Binder edits against a bacterial DUF6892 domain-containing protein

The surface this binder covers, on a bacterial DUF6892 domain-containing protein, is largely acidic. It spans strands bearing aspartate and glutamate, glycine-containing loops, and a helical patch with exposed phenylalanine and methionine. The binder is a 79-residue minibinder that meets it with its first and third helices.

Target sequence: MRYPLTISYYPEIKHERQKSNPKVVQEKYLRFDNLNFKLAIIQVLMYDLEVLRPAFDIFDFSEEFSELDIDTESTELVEPALEYFKNLQISQKYASLVKEIDMDGGNEIFMNLIPQWDGEDSIFDLNEVSLAELKQFPNLRQATIMSSNFEQVKETFAAVGVDVELV

Starting binder: MSNQERMIRIVALLRFIRDLKSALRRPDVDRDDVERQLDAAYVIIDELENDLGDDPKVTMRFRGLARDYNHILERFRRQ

Predicted starting complex, target first:
Amino acid sequence: MRYPLTISYYPEIKHERQKSNPKVVQEKYLRFDNLNFKLAIIQVLMYDLEVLRPAFDIFDFSEEFSELDIDTESTELVEPALEYFKNLQISQKYASLVKEIDMDGGNEIFMNLIPQWDGEDSIFDLNEVSLAELKQFPNLRQATIMSSNFEQVKETFAAVGVDVELV
Amino acid sequence: MSNQERMIRIVALLRFIRDLKSALRRPDVDRDDVERQLDAAYVIIDELENDLGDDPKVTMRFRGLARDYNHILERFRRQ
């Protein structure tokens, strides 16, 4: 659910002579075609670099929304956490900070989505990423990824000059 | 130890894990240095494993980092 920054429907009470009204500033957001790529970017920005605040913590979230009866020891995806990350809007202003991606089973984002995740399945594997998604990150130079489709994904990363390897 | 002391060790282990991953990405990796860092990180793992306590947040973080350590160790041995 978005809350509008105040985009006023009502014209401001203005003198007629205010012809140079600034345009409403629109926050531009990163676009994602692949959720697992978005999760990798959230890991970098929220947990590695700590620039997206507050950082999502499943235990804090569970306490704040106690009516949801979140199982903080779940072996399955915690759906309210997944919805949080799916709906998270990430400003384009952070794009240049992403210099490397480092996917691994101990990444905070995976543990917040499946607290008892054992790393033995492919649910978070990066098996697809679009050129359009990667072009948003002008300073991305290296990625270590979990993938069941590595050779195909590697070609897409190579097309934007990113050195990629399998975890 | 206290949960605060456990979290201090979790933070230290996280830093070791990140440094080890960075070191292994280099084409001319210094294997003696990586082995020393692996040994130092293991001391922290052993301390936490033997005194993990009952805070599930600590347990969750430790479990994830221990998994990362094992992946690093496997990768190091294959290089």

All structures and binding effects here come from a computer model's assessment of the interface, not from measurements.

1. This variant changes binder arginine 63 to asparagine and aspartate 68 to tyrosine, both in helix 3. Arg63 hydrogen-bonds to target Gln116, while Asp68 bonds to the target's Gly106 backbone and lies against its like-charged Asp104. The pair is predicted to bind worse than the start. No reliable binding mode emerges, so the contacts cannot say which edit is responsible.

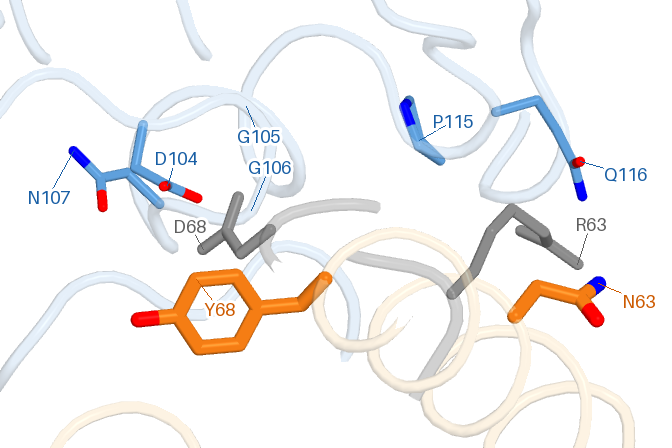
Binder arginine 63 to asparagine and aspartate 68 to tyrosine, with old side chains gray, new ones orange, and target residues including Asp104, Gly106 and Gln116 blue. Only one of the repeated predictions is pictured each time, with dashes for its possible hydrogen bonds; the description keeps to bonds found in a majority of the models.

2. Binder arginine 63 to glutamate is combined with arginine 67 to methionine. Arg63 reaches target Gln116, and Arg67, a turn along, bonds to the target backbone at Gly105 and Trp117 and rests on Asp118. Together the edits are expected to reduce affinity greatly. The binder's placement becomes uncertain; adding an acid while removing two positive charges may suit this acidic surface poorly.

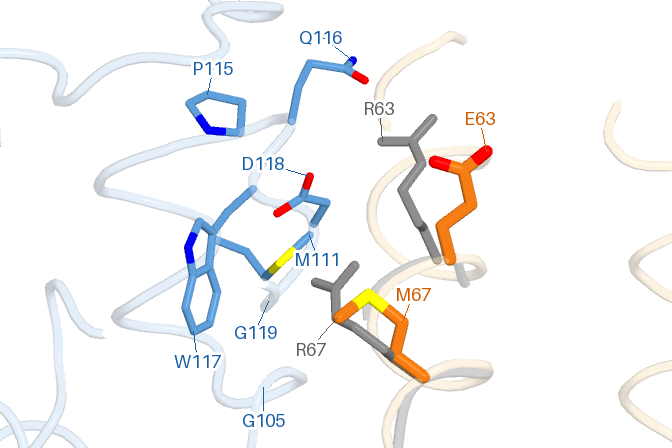
Binder arginine 63 to glutamate and arginine 67 to methionine, overlaid on the earlier pose near target Gly105, Gln116, Trp117 and Asp118.

3. In binder helix 1, the edits are lysine 21 to arginine and arginine 25 to threonine. Lys21 forms salt bridges with target Asp102 and Asp104; Arg25 pairs with target Glu100 and Asp102 and bonds to Gln142. The variant is predicted to bind much worse, with no dependable pose. Threonine probably cannot replace arginine's reach and charge, though neither edit is isolated.

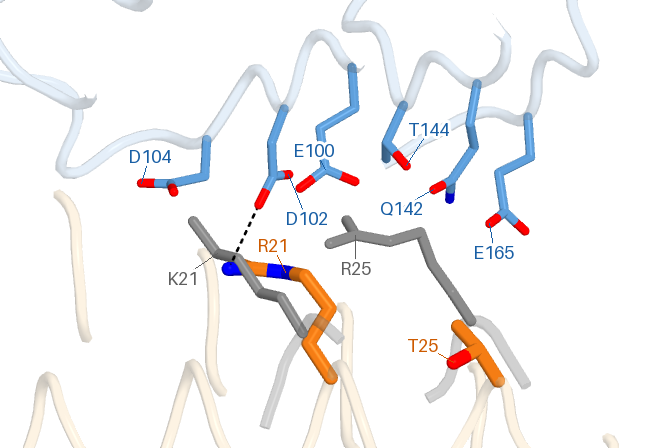
Binder lysine 21 to arginine and arginine 25 to threonine, with target Glu100, Asp102, Asp104 and Gln142.

4. Binder histidine 71 to glutamate replaces a helix 3 residue that hydrogen-bonds to target Asp104. A large reduction in affinity is expected. The model settles on no clear arrangement, but repulsion from nearby acids is plausible.

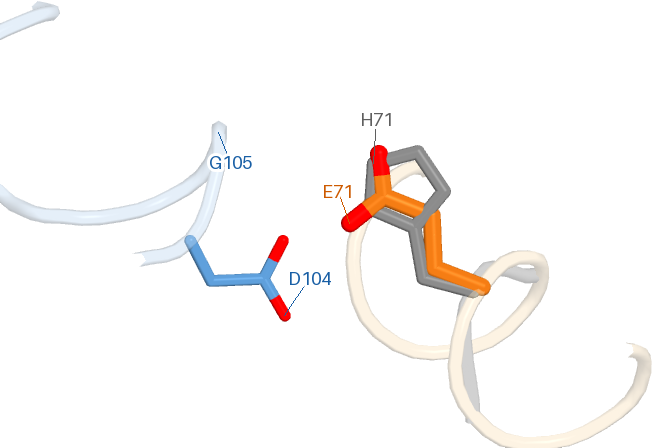
Binder histidine 71 to glutamate, overlaid on the earlier pose beside target Asp104 and Gly105.

5. Binder arginine 67 to isoleucine removes the side chain that bonds to the backbone of target Gly105 and Trp117. This is expected to enhance affinity greatly, and the variant becomes the best design so far. Ile67 sits against target Gly105, Gly106 and Asp118, suggesting that a compact hydrophobic group fits well over these glycines. Elsewhere, packing is gained at target Asp57, Ile58 and Met111, while binder Arg18 and Arg25 lose polar contacts.

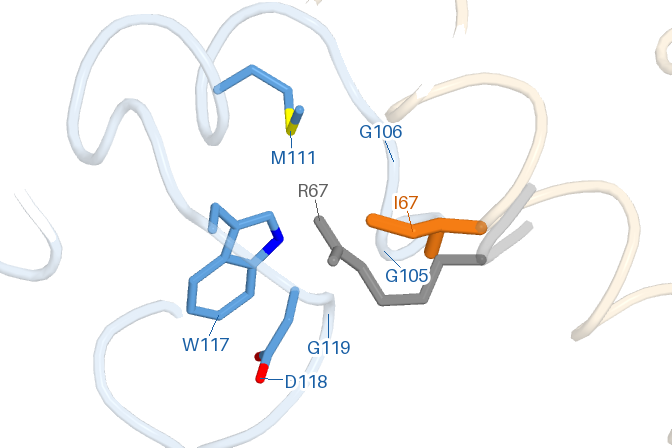
Binder arginine 67 to isoleucine, with target Gly105, Gly106, Trp117 and Asp118.

6. With Ile67 carried forward, the edit is again binder histidine 71 to glutamate. His71 now only grazes target Asp104 and Val167. The variant is predicted to bind much worse and cannot be placed reliably. Since histidine has little contact to lose, the added charge is the likelier cause.

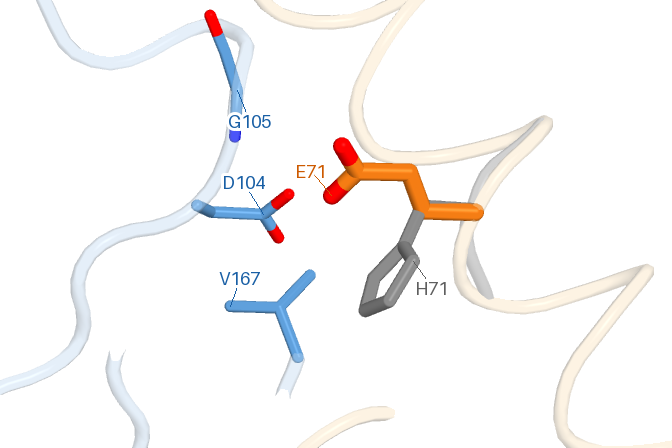
Binder histidine 71 to glutamate, overlaid on the earlier pose near target Asp104, Gly105 and Val167.

7. Binder lysine 57 to glutamate alters the early part of helix 3, where Lys57 lies against target Asp57 and Phe59 and forms a salt bridge with Asp60. Affinity is expected to fall sharply. The geometry is unresolved, but a carboxylate between two target aspartates would probably be repelled.

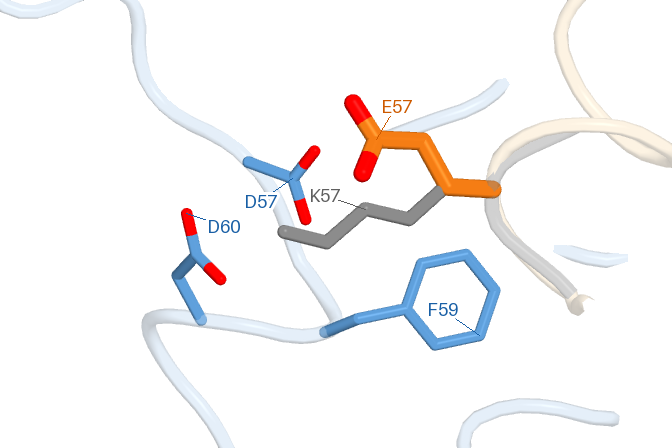
Binder lysine 57 to glutamate, overlaid on the earlier pose with target Asp57, Phe59 and Asp60.

8. Binder methionine 60 to valine shortens a helix 3 side chain nestled among target Ile58, Phe59, Met111 and Pro115. Much worse binding is predicted, without a trustworthy pose. Valine likely cannot span this hydrophobic patch, and it is also less favorable in a helix.

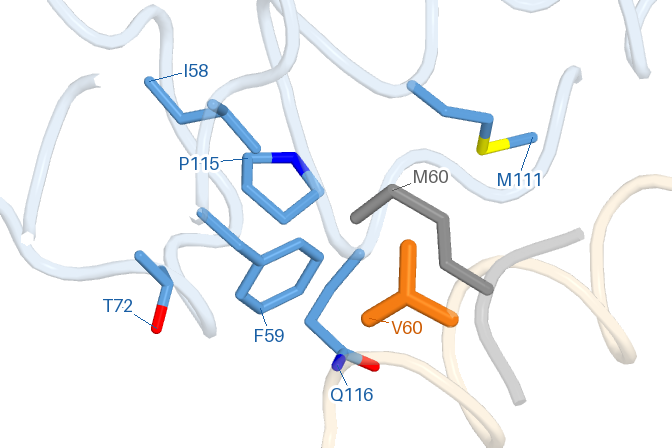
Binder methionine 60 to valine, with target Ile58, Phe59, Met111 and Pro115.

9. Next door, binder arginine 61 to methionine replaces a residue that leans on target Glu108 and pairs with its charge. The edit is expected to reduce affinity. Met61 makes no lasting target contact, so length without charge seems insufficient here.

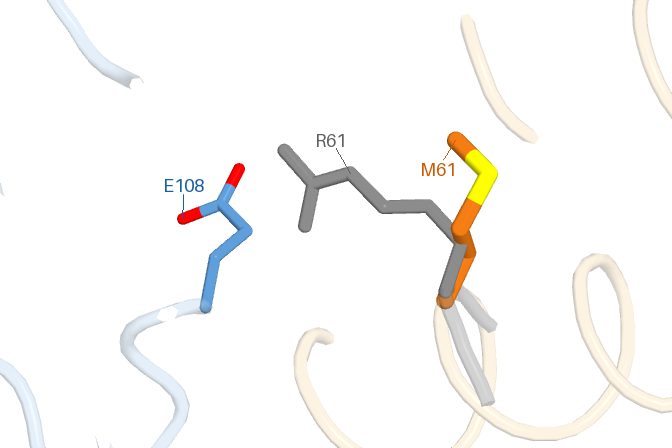
Binder arginine 61 to methionine, with target Glu108.

10. Binder lysine 57 to isoleucine puts a branched hydrocarbon where lysine touches target Asp57 and Phe59 and pairs with Asp60. This variant is predicted to bind much worse. Its placement is uncertain, but isoleucine has nothing polar to offer the aspartates, which may explain the loss.

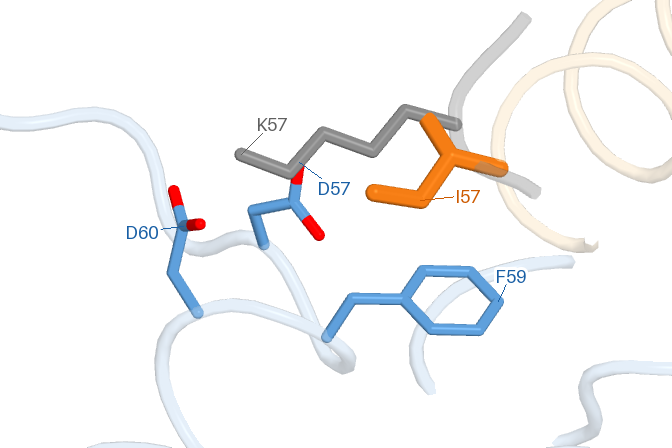
Binder lysine 57 to isoleucine, with target Asp57, Phe59 and Asp60.

11. Binder aspartate 68 to serine changes the residue that bonds to the backbone of target Gly106 and sits against target Asp104. It is predicted to bind better, and Ser68 joins Ile67 in the best design so far. Serine hydrogen-bonds to target Asp104, apparently turning a repulsion into an attraction. Binder Ile67 also gains contact with target Trp117.

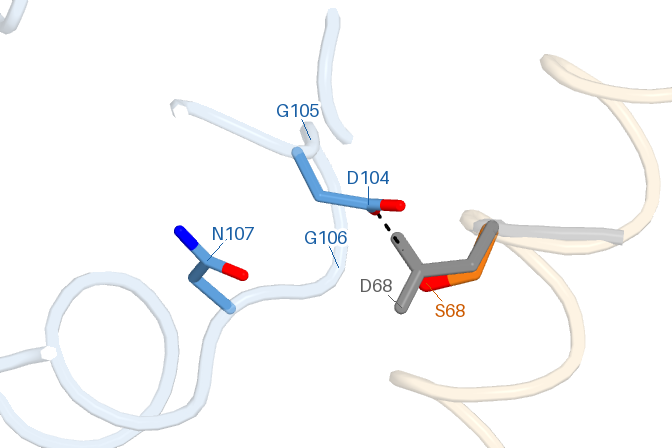
Binder aspartate 68 to serine, with target Asp104, Gly105, Gly106 and Asn107.

12. Binder lysine 57 to histidine exchanges the salt-bridge partner of target Asp60, which also touches target Asp57 and Phe59. Predicted affinity is essentially unchanged, and lysine stays. His57 hydrogen-bonds to both aspartates and still meets Phe59, which seems to compensate for the salt bridge.

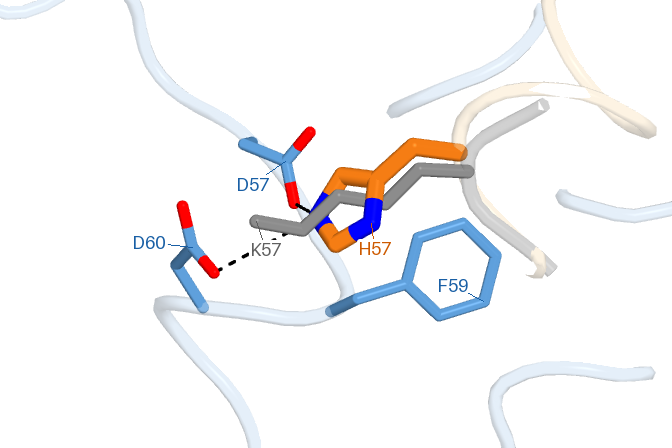
Binder lysine 57 to histidine, with target Asp57, Phe59 and Asp60.

13. Binder lysine 57 to phenylalanine places another ring where lysine contacts target Asp57, Phe59 and Asp60. Worse binding is predicted. Phe57 rests on target Asp57 and Phe59 but loses Asp60. The comparison with histidine suggests that this position needs polar bonding as well as packing.

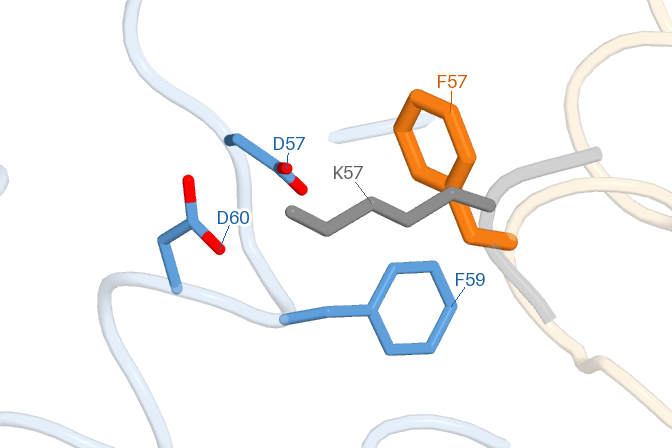
Binder lysine 57 to phenylalanine, with target Asp57, Phe59 and Asp60.

14. Binder arginine 63 to glutamate now comes alone. Here Arg63 lies along target Met111 and Gln116 and bonds to the backbone of Pro115 and Trp117. The edit is expected to reduce affinity. Glu63 merely brushes target Met111, probably because it is shorter and cannot donate hydrogen bonds to backbone carbonyls.

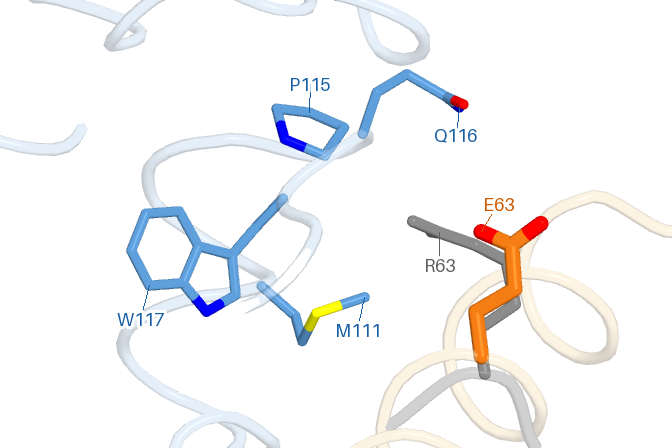
Binder arginine 63 to glutamate, with target Met111, Pro115, Gln116 and Trp117.

15. Binder lysine 21 to tyrosine replaces the residue bridging target Asp102 and Asp104. The variant is predicted to bind worse. Tyr21 touches and hydrogen-bonds to Asp104, likely a poor trade for the salt bridges. Binder Arg78 gains a bond to target Val167, but packing is lost at target Asp57, Pro115 and Trp117.

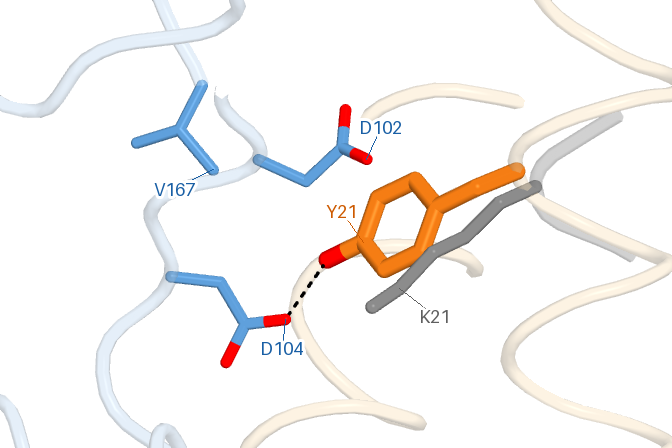
Binder lysine 21 to tyrosine, with target Asp102, Asp104 and Val167.

16. Binder phenylalanine 16 to tryptophan accompanies histidine 71 to glutamate. Phe16, in helix 1, has no consistent target contact, and His71 only skims target Gly105, Gly119 and Glu120. The pair is expected to enhance affinity, and both edits are carried forward. Trp16 makes no consistent contact either. Glu71 bonds to the backbone of target Gly105 and rests on Val167, although it remains near Asp104, and binder Arg78 bonds to the target's Val167 backbone. The earlier removal of neighboring binder Asp68 may make this acid tolerable, or Trp16 may help indirectly; neither edit can be credited alone.

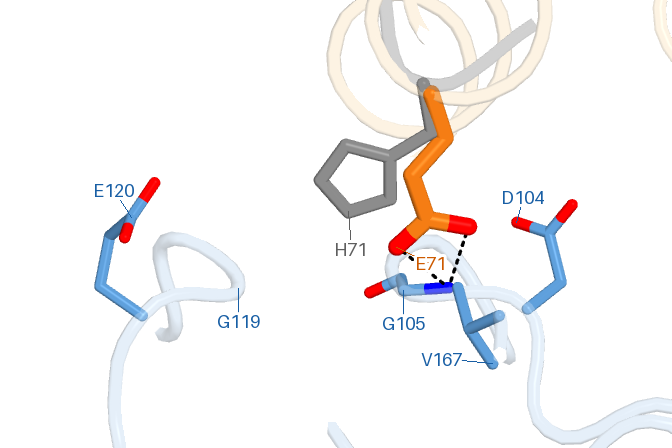
Binder histidine 71 to glutamate, with target Asp104, Gly105, Gly119, Glu120 and Val167.

17. Binder serine 68 to tyrosine enlarges a residue that hydrogen-bonds to target Asp104. A steep reduction in affinity is expected. Tyr68 presses on Asp104 without that bond, and binder Lys21 loses its salt bridge to the same residue, though Arg25 gains a bond to target Thr144. The ring probably crowds a site suited to a small side chain.

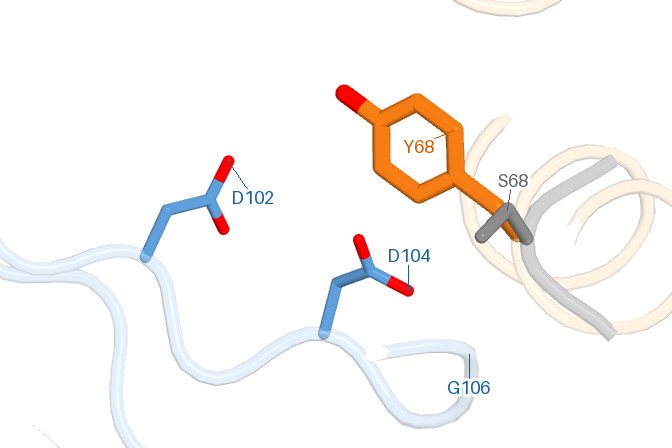
Binder serine 68 to tyrosine, with target Asp102, Asp104 and Gly106.

18. Binder arginine 61 to alanine is paired with serine 68 to glutamate. Arg61 rests on target Glu108, and Ser68 bonds to target Asp104. The variant is predicted to bind much worse. The binder adopts a different pose in which neither new residue holds a target contact. Lost packing and renewed repulsion near Asp104 could both contribute.

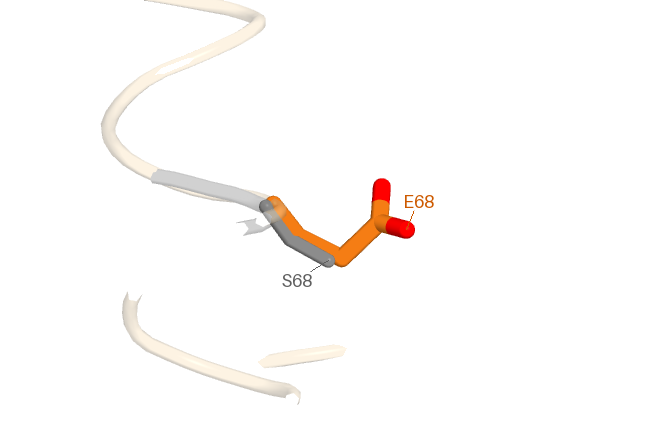
Binder serine 68 to glutamate, with the old binder overlaid on the new pose and no target residue close enough to draw.

The best design overall is variant 16, which is predicted to bind much better than the start and has a confidently modelled interface. It carries phenylalanine 16 to tryptophan, arginine 67 to isoleucine, aspartate 68 to serine and histidine 71 to glutamate.

Final binder: MSNQERMIRIVALLRWIRDLKSALRRPDVDRDDVERQLDAAYVIIDELENDLGDDPKVTMRFRGLAISYNEILERFRRQ

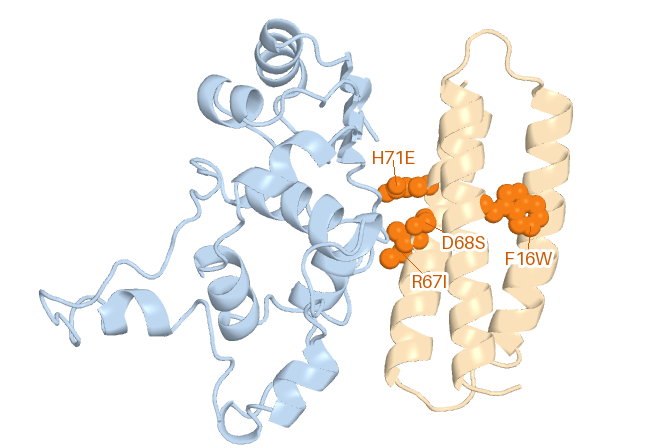
The final complex, with the target pale blue, the binder pale orange, and side chains that differ from the start as orange spheres.

The predictions favor hydrophobic contacts along binder helix 3, flanked by positive or hydrogen-bonding side chains. Position 60 prefers methionine's reach into the patch around target Phe59 and Met111, and position 67 prefers isoleucine over the target's glycine loop. Position 68 does best with a small, neutral hydrogen-bond donor facing target Asp104, and position 57 with lysine or histidine, which combine packing with polar bonds.

Around these, the predictions favor keeping binder Lys21 at target Asp102 and Asp104, Arg61 at target Glu108, and Arg63 along the target's Pro115 to Trp117 backbone. Binder Arg25 and Arg75 also pair with acids on the target's strands, though neither is tested alone. They disfavor acids at binder positions 57, 63 and 68, purely nonpolar residues at 57 and 61, valine at 60, and tyrosine at 21 or 68. Glutamate at 71 depends on context and is favored only in the company of Ser68 and Trp16.